The target was the large ribosomal subunit protein uL23 of Rickettsia akari: MSSYKYYDLIRKPIITEKTTNISEQNKYAFYVDKFAKKLTVKKAIEEIFKVKVKKVNILNVKGKKKTFKGITGTQINRKKAIVTLEKDHNIDFAGGIK

The starting design was an antibody Fv: VH: QVQLQESGPGLVKPSETLSLTCTVSGFSIEYYPWHWVRQAPGKGLEWLGVIRDDDDTDYNTPFTSRLTISVDTSKNQFSLKLSSVTAADTAVYYCARMEHLENDHWGQGTLVTVSS VL: EIVLTQSPDFQSVTPKEKVTITCRASQWLLVFLHWYQQKPDQSPKLLIKHASILESGIPSRFSGSGSGTDFTLTINSLEAEDAATYYCQQVNGEIRTFGQGTKLEIK

Structure prediction before any mutation:
């Protein structure tokens, strides 16, 4: 079990008009580490926000190009997690859109 | 018990490269994020950067062109190189493991003075 | 860049009284803010993760609250050993930043 890394798996919330709209369906989006897995994301979100997670969907996100020592390569892909909470649980994403 | 120890020269000349090593004992360095933080005398804490698994690094914005953090897993060490130093880089330098779920582990800090 | 502004910069306090330190973020953090304590000539010590989660081994007189942009560290009954400098740290994203610090002295 990767308990030694699963908090670092959650990098930041994705706060946009689209992600604020889906929060009405109890769904919340986060950028996560490229090695993130559903179970470890679930545990991390439950610990951080003191909520119960119903399910997690993980998506790959296109990496950015980077130049290192004159060589251009594609940077490591980011992942996005869409976290669905159980009823009666929520996270206030709307506060991030003002 | 996890222990971190900074080592390296205490005096560096202006325009040269500051180089420090953090030796980790009591725990394998793999799969954890490893950080560098500094504190100029009488000033607050300044986060410099992190190296994660797969050599994934992120650096604080002012340091992106001068800072390199690397890992040597065979020695269980991670390192900091800061190029083109000035007197403003005089500080106590800390290495640390900062993990969202577990307690922090910090080295004791080492003073590096940048002077002619 | 996320800037953290602490208040006050300095406070002289009487033992056993309640102390409140604030941290305001330039961007919305949700709960991704930590609190650290640093005594002279020592490494920083983590007190509180994610705005309100008390670290193991930290006395229960310490508590944290807030979300979004406004966060508070509270010491409910100050002990003499709590004289130190306190820092908030944002952990929202790949880059971390510290507030400028709040120094507490006894009396």
């Amino acid at each position: 079990m990767s308990s030694y890394k699963y908090y670092d798996l959650i990098r930041k919330p994705i706060i946009t008009e689209k992600t604020t709209n889906i929060s009405e369906q109890n769904k919340y989006a986060f950028y996560v580490d490229k090695f993130a897995k559903k179970l470890t994301v679930k545990k991390a979100i439950e610990e951080i926000f003191k909520v119960k997670v119903k399910k997690v969907n993980i998506l790959n996100v296109k990496g950015k190009k980077k130049t290192f020592k004159g060589i251009t390569g594609t940077q490591i892909n980011r992942k996005k997690a869409i976290v669905t909470l159980e009823k009666d649980h929520n996270i206030d994403f709307a506060g991030g859109i003002k | 018990q996890v222990q971190l120890q900074e080592s390296g020269p205490g005096l560096v000349k202006p325009s040269e490269t500051l180089s420090l090593t953090c030796t980790v004992s009591g725990f394998s360095i793999e799969y954890y994020p490893w950080h560098w933080v500094r504190q100029a005398p009488g000033k607050g804490l300044e986060w410099l950067g992190v190296i994660r698994d797969d050599d994934d690094t992120d650096y604080n914005t002012p340091f992106t062109s001068r800072l390199t953090i690397s890992v040597d897993t065979s020695k269980n060490q991670f390192s900091l190189k800061l190029s083109s130093v000035t007197a403003a880089d005089t500080a106590v330098y800390y290495c640390a493991r900062m993990e969202h779920l577990e307690n922090d582990h910090w080295g004791q800090g080492t003073l590096v003075t940048v002077s002619s | 860049e996320i800037v953290l502004t602490q208040s006050p910069d300095f406070q002289s306090v009487t033992p056993k009284e309640k102390v409140t330190i604030t941290c305001r973020a330039s961007q919305w953090l949700l709960v991704f803010l930590h609190w650290y304590q640093q005594k002279p000539d020592q490494s920083p010590k983590l007190l509180i993760k994610h705005a309100s989660i008390l670290e193991s081994g930290i006395p229960s007189r310490f508590s944290g609250s807030g979300s979004g942009t406004d966060f508070t560290l509270t010491i409910n009954s100050l002990e003499a050993e709590d004289a130190a400098t306190y820092y908030c740290q944002q952990v929202n994203g790949e880059i971390r930043t510290f507030g400028q610090g709040t120094k507490l002295e006894i009396k």

Binder residues are marked HC (heavy chain) or LC (light chain), and unmarked residues belong to the target. Numbering is sequential along each chain and follows no antibody scheme. All structures, and all verdicts on binding, came from computation rather than measurement.

The site combined a hydrophobic surface with a charged one. In the starting model, LC Leu30, LC Val31 and LC Phe32 covered a patch formed by Ile10, Pro13, Ile91, Phe93 and the helical residues Ile48 and Phe49, with LC Trp28 alongside. Nearby, HC Arg52 formed a salt bridge with the loop residue Asp8, and LC Glu94 formed another with the strand residue Arg11. Each variant was made from, and compared with, the best design so far, called the incumbent.

The first variant, LC G93D, underperformed the starting design in silico by a wide margin. The glycine, in CDR-L3, had shared a main-chain hydrogen bond with Arg11, whereas the variant could not be placed reliably on the target. The change added both a side chain and a negative charge next to LC Glu94, but without a dependable structure the cause remained unclear.

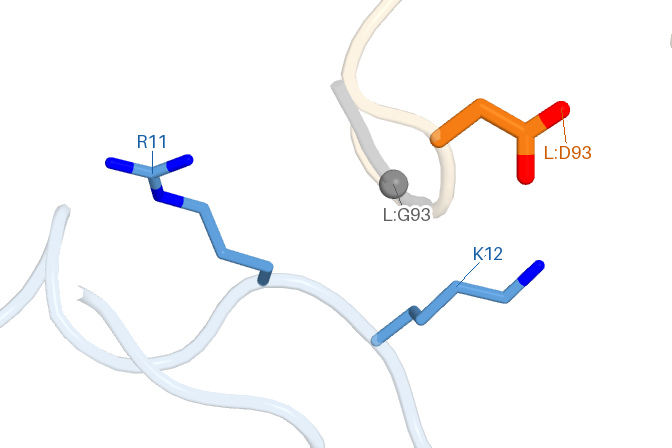
LC G93D, overlaid on the earlier pose, is shown with the old residue in gray, the new one in orange and target Arg11 and Lys12 in blue. Dashes in these pictures mark polar contacts in a single prediction; the discussion ignores those that don't recur across predictions.

LC L30N was predicted to be strongly deleterious. The CDR-L1 leucine had nestled among Pro13, Phe49, Ile91 and Phe93, and no trustworthy complex emerged with asparagine. Although similar in size, asparagine ends in a polar amide, which was probably costly to bury among side chains that offer no hydrogen bonds.

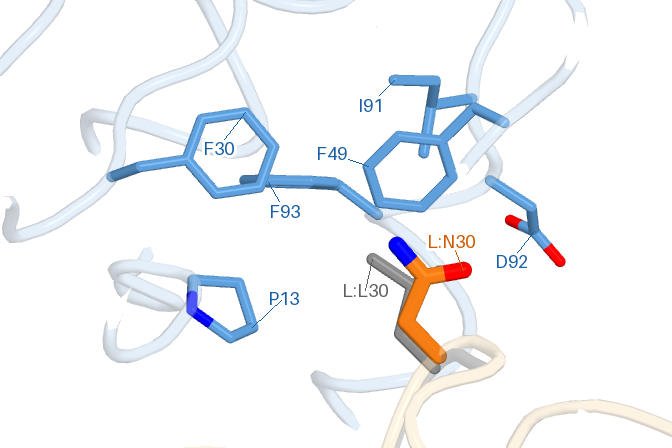
LC L30N is superimposed on the earlier pose, near Pro13, Phe49, Ile91 and Phe93.

LC I53T outperformed the starting design in silico and became the incumbent. In CDR-L2, isoleucine had rested against Lys50, which threonine only grazed. Elsewhere, HC Tyr32 lost contact with Tyr4, and LC Trp28 with Asp92. A smaller, more polar residue may have suited the surroundings of a lysine, although the contacts alone did not explain the gain.

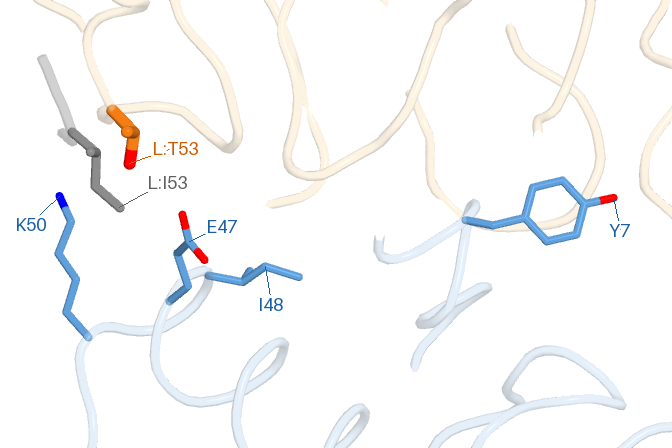
LC I53T is shown with Tyr7, Glu47, Ile48 and Lys50.

For HC R97E, the predicted effect was strongly negative. This arginine at the base of CDR-H3 had made no persistent contact with the target, yet reversing its charge left the binding mode uncertain. Arginine at this position often supports the shape of the loop, so the damage may have been indirect.

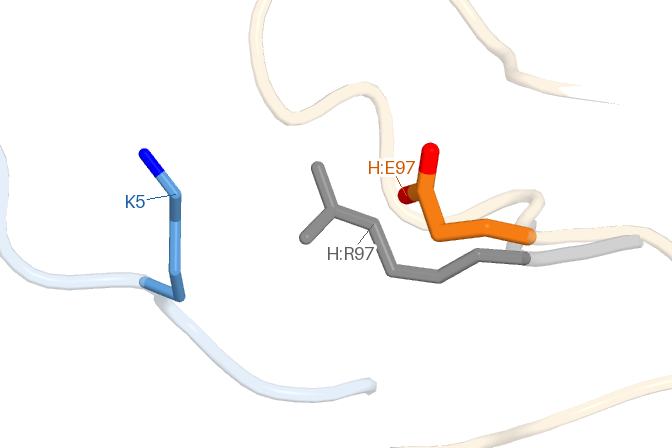
HC R97E is laid over the earlier pose, with Lys5 drawn.

HC R52Q also fell far below the incumbent in silico. The CDR-H2 arginine had paired with Asp8 while lying against Arg11, despite their like charges. With glutamine, the complex could not be modelled with confidence. A neutral amide would remove any repulsion from Arg11 but also forfeit the salt bridge, and the result suggested that the bridge mattered more.

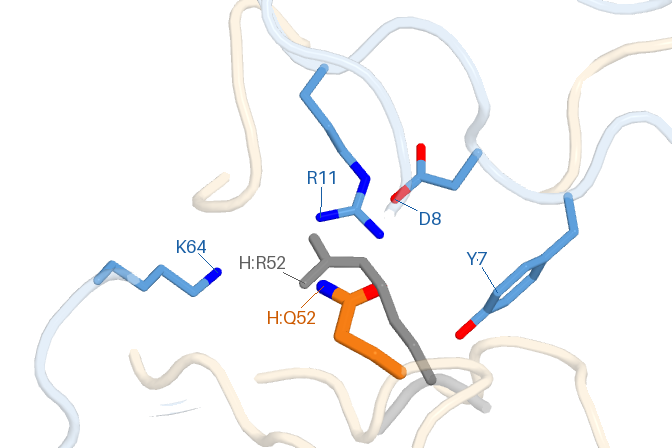
HC R52Q is superimposed on the earlier pose, alongside Tyr7, Asp8, Arg11 and Lys64.

LC V31L was predicted to be neutral and was not retained. Valine and leucine both lay against Phe49, and the longer side chain reached no new partner. Either aliphatic residue apparently sufficed to cover this part of the aromatic ring.

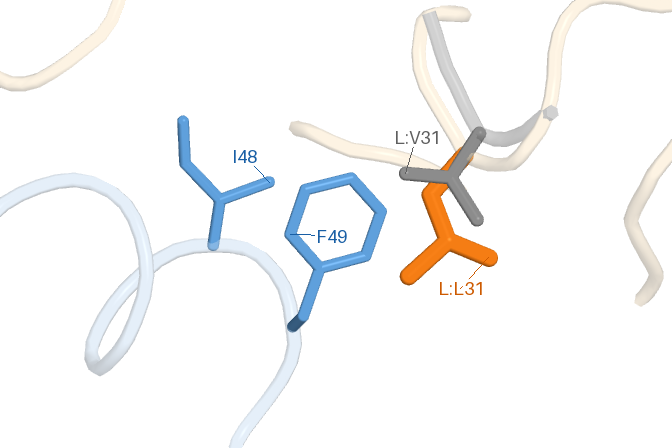
LC V31L is shown beside Ile48 and Phe49.

HC D58H had a positive predicted effect and joined LC I53T in the incumbent. The CDR-H2 aspartate had formed salt bridges with Lys64 and Lys66, whereas histidine had no lasting partner. Elsewhere, HC His100 gained a backbone hydrogen bond to Asp8 and HC Leu101 reached Ile48, while HC Glu99 approached the like-charged Asp8 and HC Asp54 left Phe35. The benefit may have come from a better seating of CDR-H3, or from reducing the charge of a very acidic CDR-H2. Salt bridges in a model, therefore, need not be worth preserving.

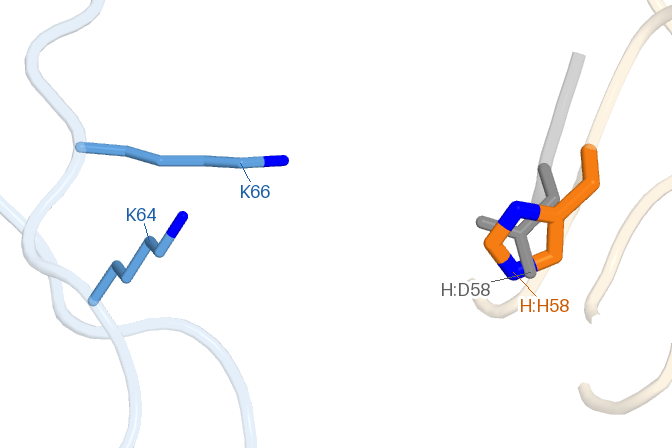
HC D58H is shown with Lys64 and Lys66.

HC Y31D made no appreciable difference in silico and was set aside. The CDR-H1 tyrosine had only brushed Met1, Ser2, Tyr4 and Tyr6, and aspartate made similarly faint contact with Lys5. HC Tyr32 gained contact with Lys5 and HC His100 with Tyr7, while HC Asp53 left Phe35 and HC Glu99 drew away from Tyr7 and the charge of Asp8. These exchanges suggested a loose, adaptable fit around the target's N-terminus.

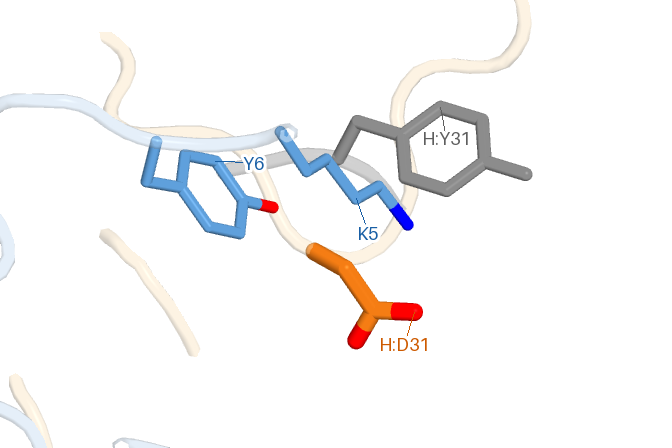
HC Y31D is shown near Lys5 and Tyr6, with the old binder laid onto the new pose.

LC V31H underperformed the incumbent in silico. Histidine still contacted Phe49, as valine and leucine had, so no lost partner accounted for the decline. A rigid, polar imidazole was plausibly a poorer match for this hydrophobic surface than an aliphatic group.

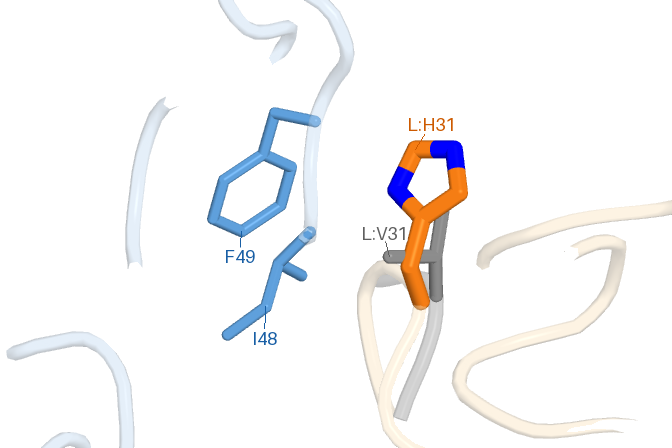
LC V31H is shown next to Ile48 and Phe49.

The predicted effect of LC F32W was large and negative. The CDR-L1 phenylalanine had sat against Ile10, Pro13 and Phe49. Tryptophan kept Ile10 and Phe49, added Phe30 and Ile48, and formed a hydrogen bond to the backbone of Arg11. However, it gave up Pro13, and LC Leu30 lost Phe93. The larger ring may have disturbed the fit of the whole loop, at a cost that its new contacts could not repay.

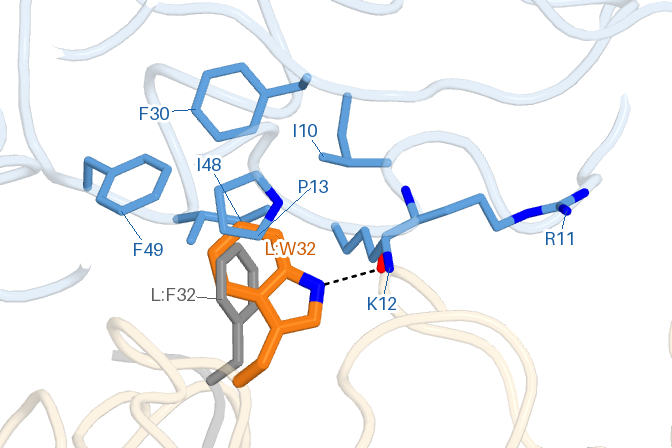
LC F32W is shown among Ile10, Arg11, Pro13, Phe30, Ile48 and Phe49.

LC G93S performed on a par with the incumbent in silico, so glycine stayed. The main-chain hydrogen bond to Arg11 gave way to glancing contacts with Arg11 and Lys12. LC Trp28 gained packing and a hydrogen bond with Asp92, and LC Leu30 reached Ile15, but HC His100 lost its hold on Asp8 and HC Asp53 left Phe35. Gains in the LC appeared to offset losses in the HC.

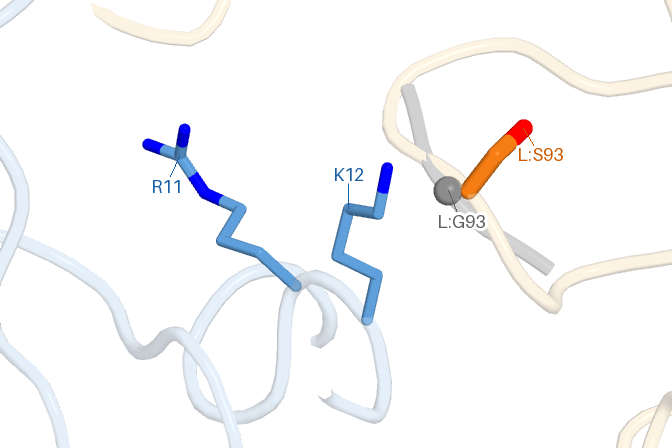
LC G93S is shown with Arg11 and Lys12.

For LC L30V, the predicted effect was negligible, and leucine was kept. Valine preserved the contacts with Pro13, Phe49 and Phe93 but fell short of Ile91. LC Trp28 exchanged Ile15 and Phe93 for a hydrogen bond to the Asp92 backbone, LC Asn92 met Pro13, and HC Asp53 left Phe35. Set beside the asparagine variant, this implied that hydrophobicity mattered more here than exact length.

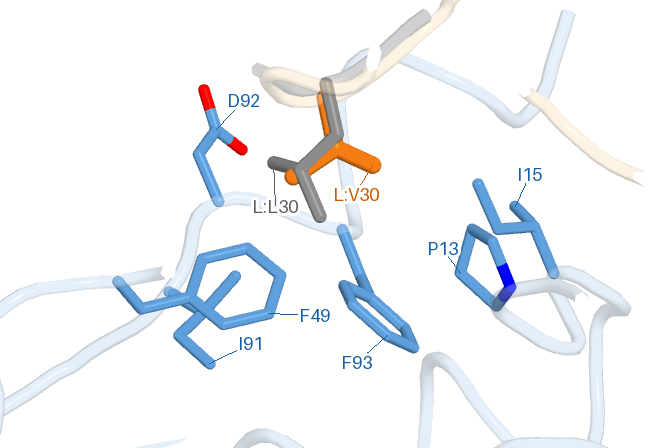
LC L30V is shown amid Pro13, Ile15, Phe49, Ile91 and Phe93.

LC G93W was predicted to be deleterious. Tryptophan leaned on Lys12 but lacked the glycine's hydrogen bond to Arg11. Contacts also disappeared between LC Phe32 and Ile10, HC Glu99 and Tyr7, and HC Asp53 and Phe35. Since serine had been tolerated, the bulk of the indole was a likelier cause than the loss of glycine itself.

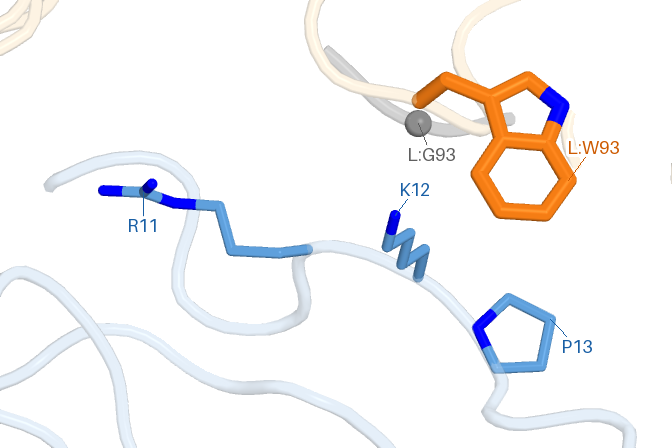
LC G93W is shown beside Arg11, Lys12 and Pro13.

LC G93D, now made in the background of LC I53T + HC D58H, was predicted to be beneficial and was carried forward. In place of the main-chain bond to Arg11, aspartate lay against Lys12 and formed a salt bridge with it. LC Trp28 moved from Ile15 to Asp92, bonding to its backbone, and LC Leu30 took up Ile15. Packing was lost between HC His100 and Asp8, and between HC Asp53 and Phe35.

A short acidic side chain suits a neighbouring lysine, yet the same change had fared very poorly in the starting design. Removing a negative charge through HC D58H may have made another acceptable, but no variant separated that contribution from the contribution of LC I53T.

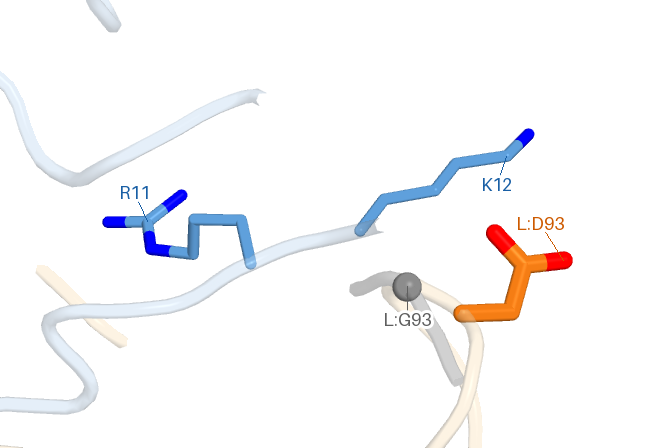
LC G93D is shown with Arg11 and Lys12.

HC E99T neither outperformed nor underperformed the new incumbent in silico and was not adopted. The CDR-H3 glutamate had touched Tyr7 and formed a hydrogen bond to the backbone of Asp8, at the price of bringing like charges together. Threonine simply rested against Asp8, while HC Asp56 gained contact with Asn77. Relief of the repulsion may have balanced the lost interactions.

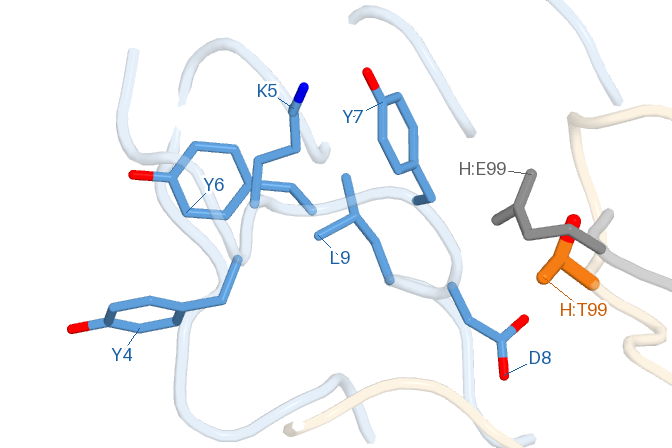
HC E99T is shown against the target segment from Tyr4 to Leu9.

HC D54P was predicted to be neutral, leaving the incumbent in place. Neither residue engaged the target consistently in this background, and the only new contact was between HC Tyr31 and Phe35. This part of CDR-H2 seemed to tolerate both a lost charge and a more constrained backbone.

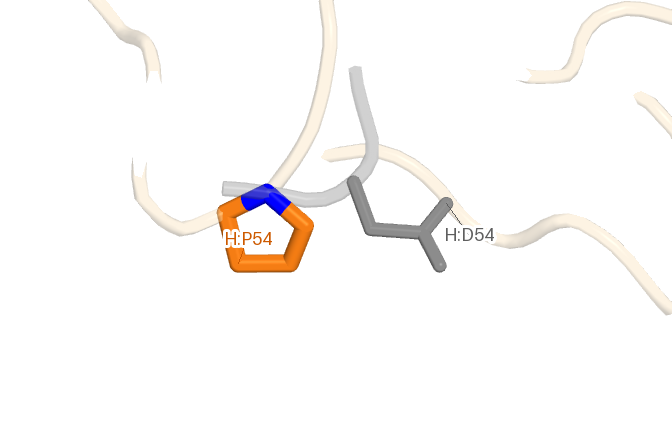
HC D54P is shown with no target residue near enough to be drawn.

The best design overall was LC I53T + HC D58H + LC G93D, which far outperformed the starting design in silico and had a confidently predicted interface. Its sequence was: VH: QVQLQESGPGLVKPSETLSLTCTVSGFSIEYYPWHWVRQAPGKGLEWLGVIRDDDDTHYNTPFTSRLTISVDTSKNQFSLKLSSVTAADTAVYYCARMEHLENDHWGQGTLVTVSS VL: EIVLTQSPDFQSVTPKEKVTITCRASQWLLVFLHWYQQKPDQSPKLLIKHASTLESGIPSRFSGSGSGTDFTLTINSLEAEDAATYYCQQVNDEIRTFGQGTKLEIK

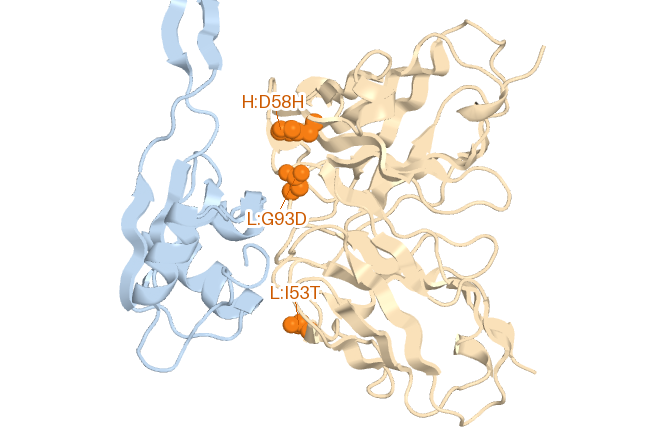
The final complex is shown with the target in pale blue, the binder in pale orange and the side chains that differ from the start as orange spheres.

Taken together, the predictions favored a binder that covered the patch around Pro13 and Phe49 with well-fitted hydrophobic side chains from CDR-L1. This meant leucine or valine at LC positions 30 and 31, and phenylalanine at LC position 32. Beside that patch, they favored complementary charges, with HC Arg52 facing Asp8 and, once the other retained changes were present, LC Asp93 facing Lys12. LC Glu94 paired with Arg11 and Arg78, HC Leu101 lay on the helix bearing Ile48, and LC Trp28 covered the C-terminal loop, although none of these was varied.

At the margins, the predictions preferred threonine to isoleucine at LC position 53 and histidine to aspartate at HC position 58, while HC positions 31, 54 and 99 accepted the replacements tried. They argued against polar residues at LC positions 30 and 31, tryptophan at LC positions 32 and 93, and neutralizing HC Arg52. They also disfavored reversing the charge of HC Arg97, which bonded to the backbone of Tyr6 in the final model.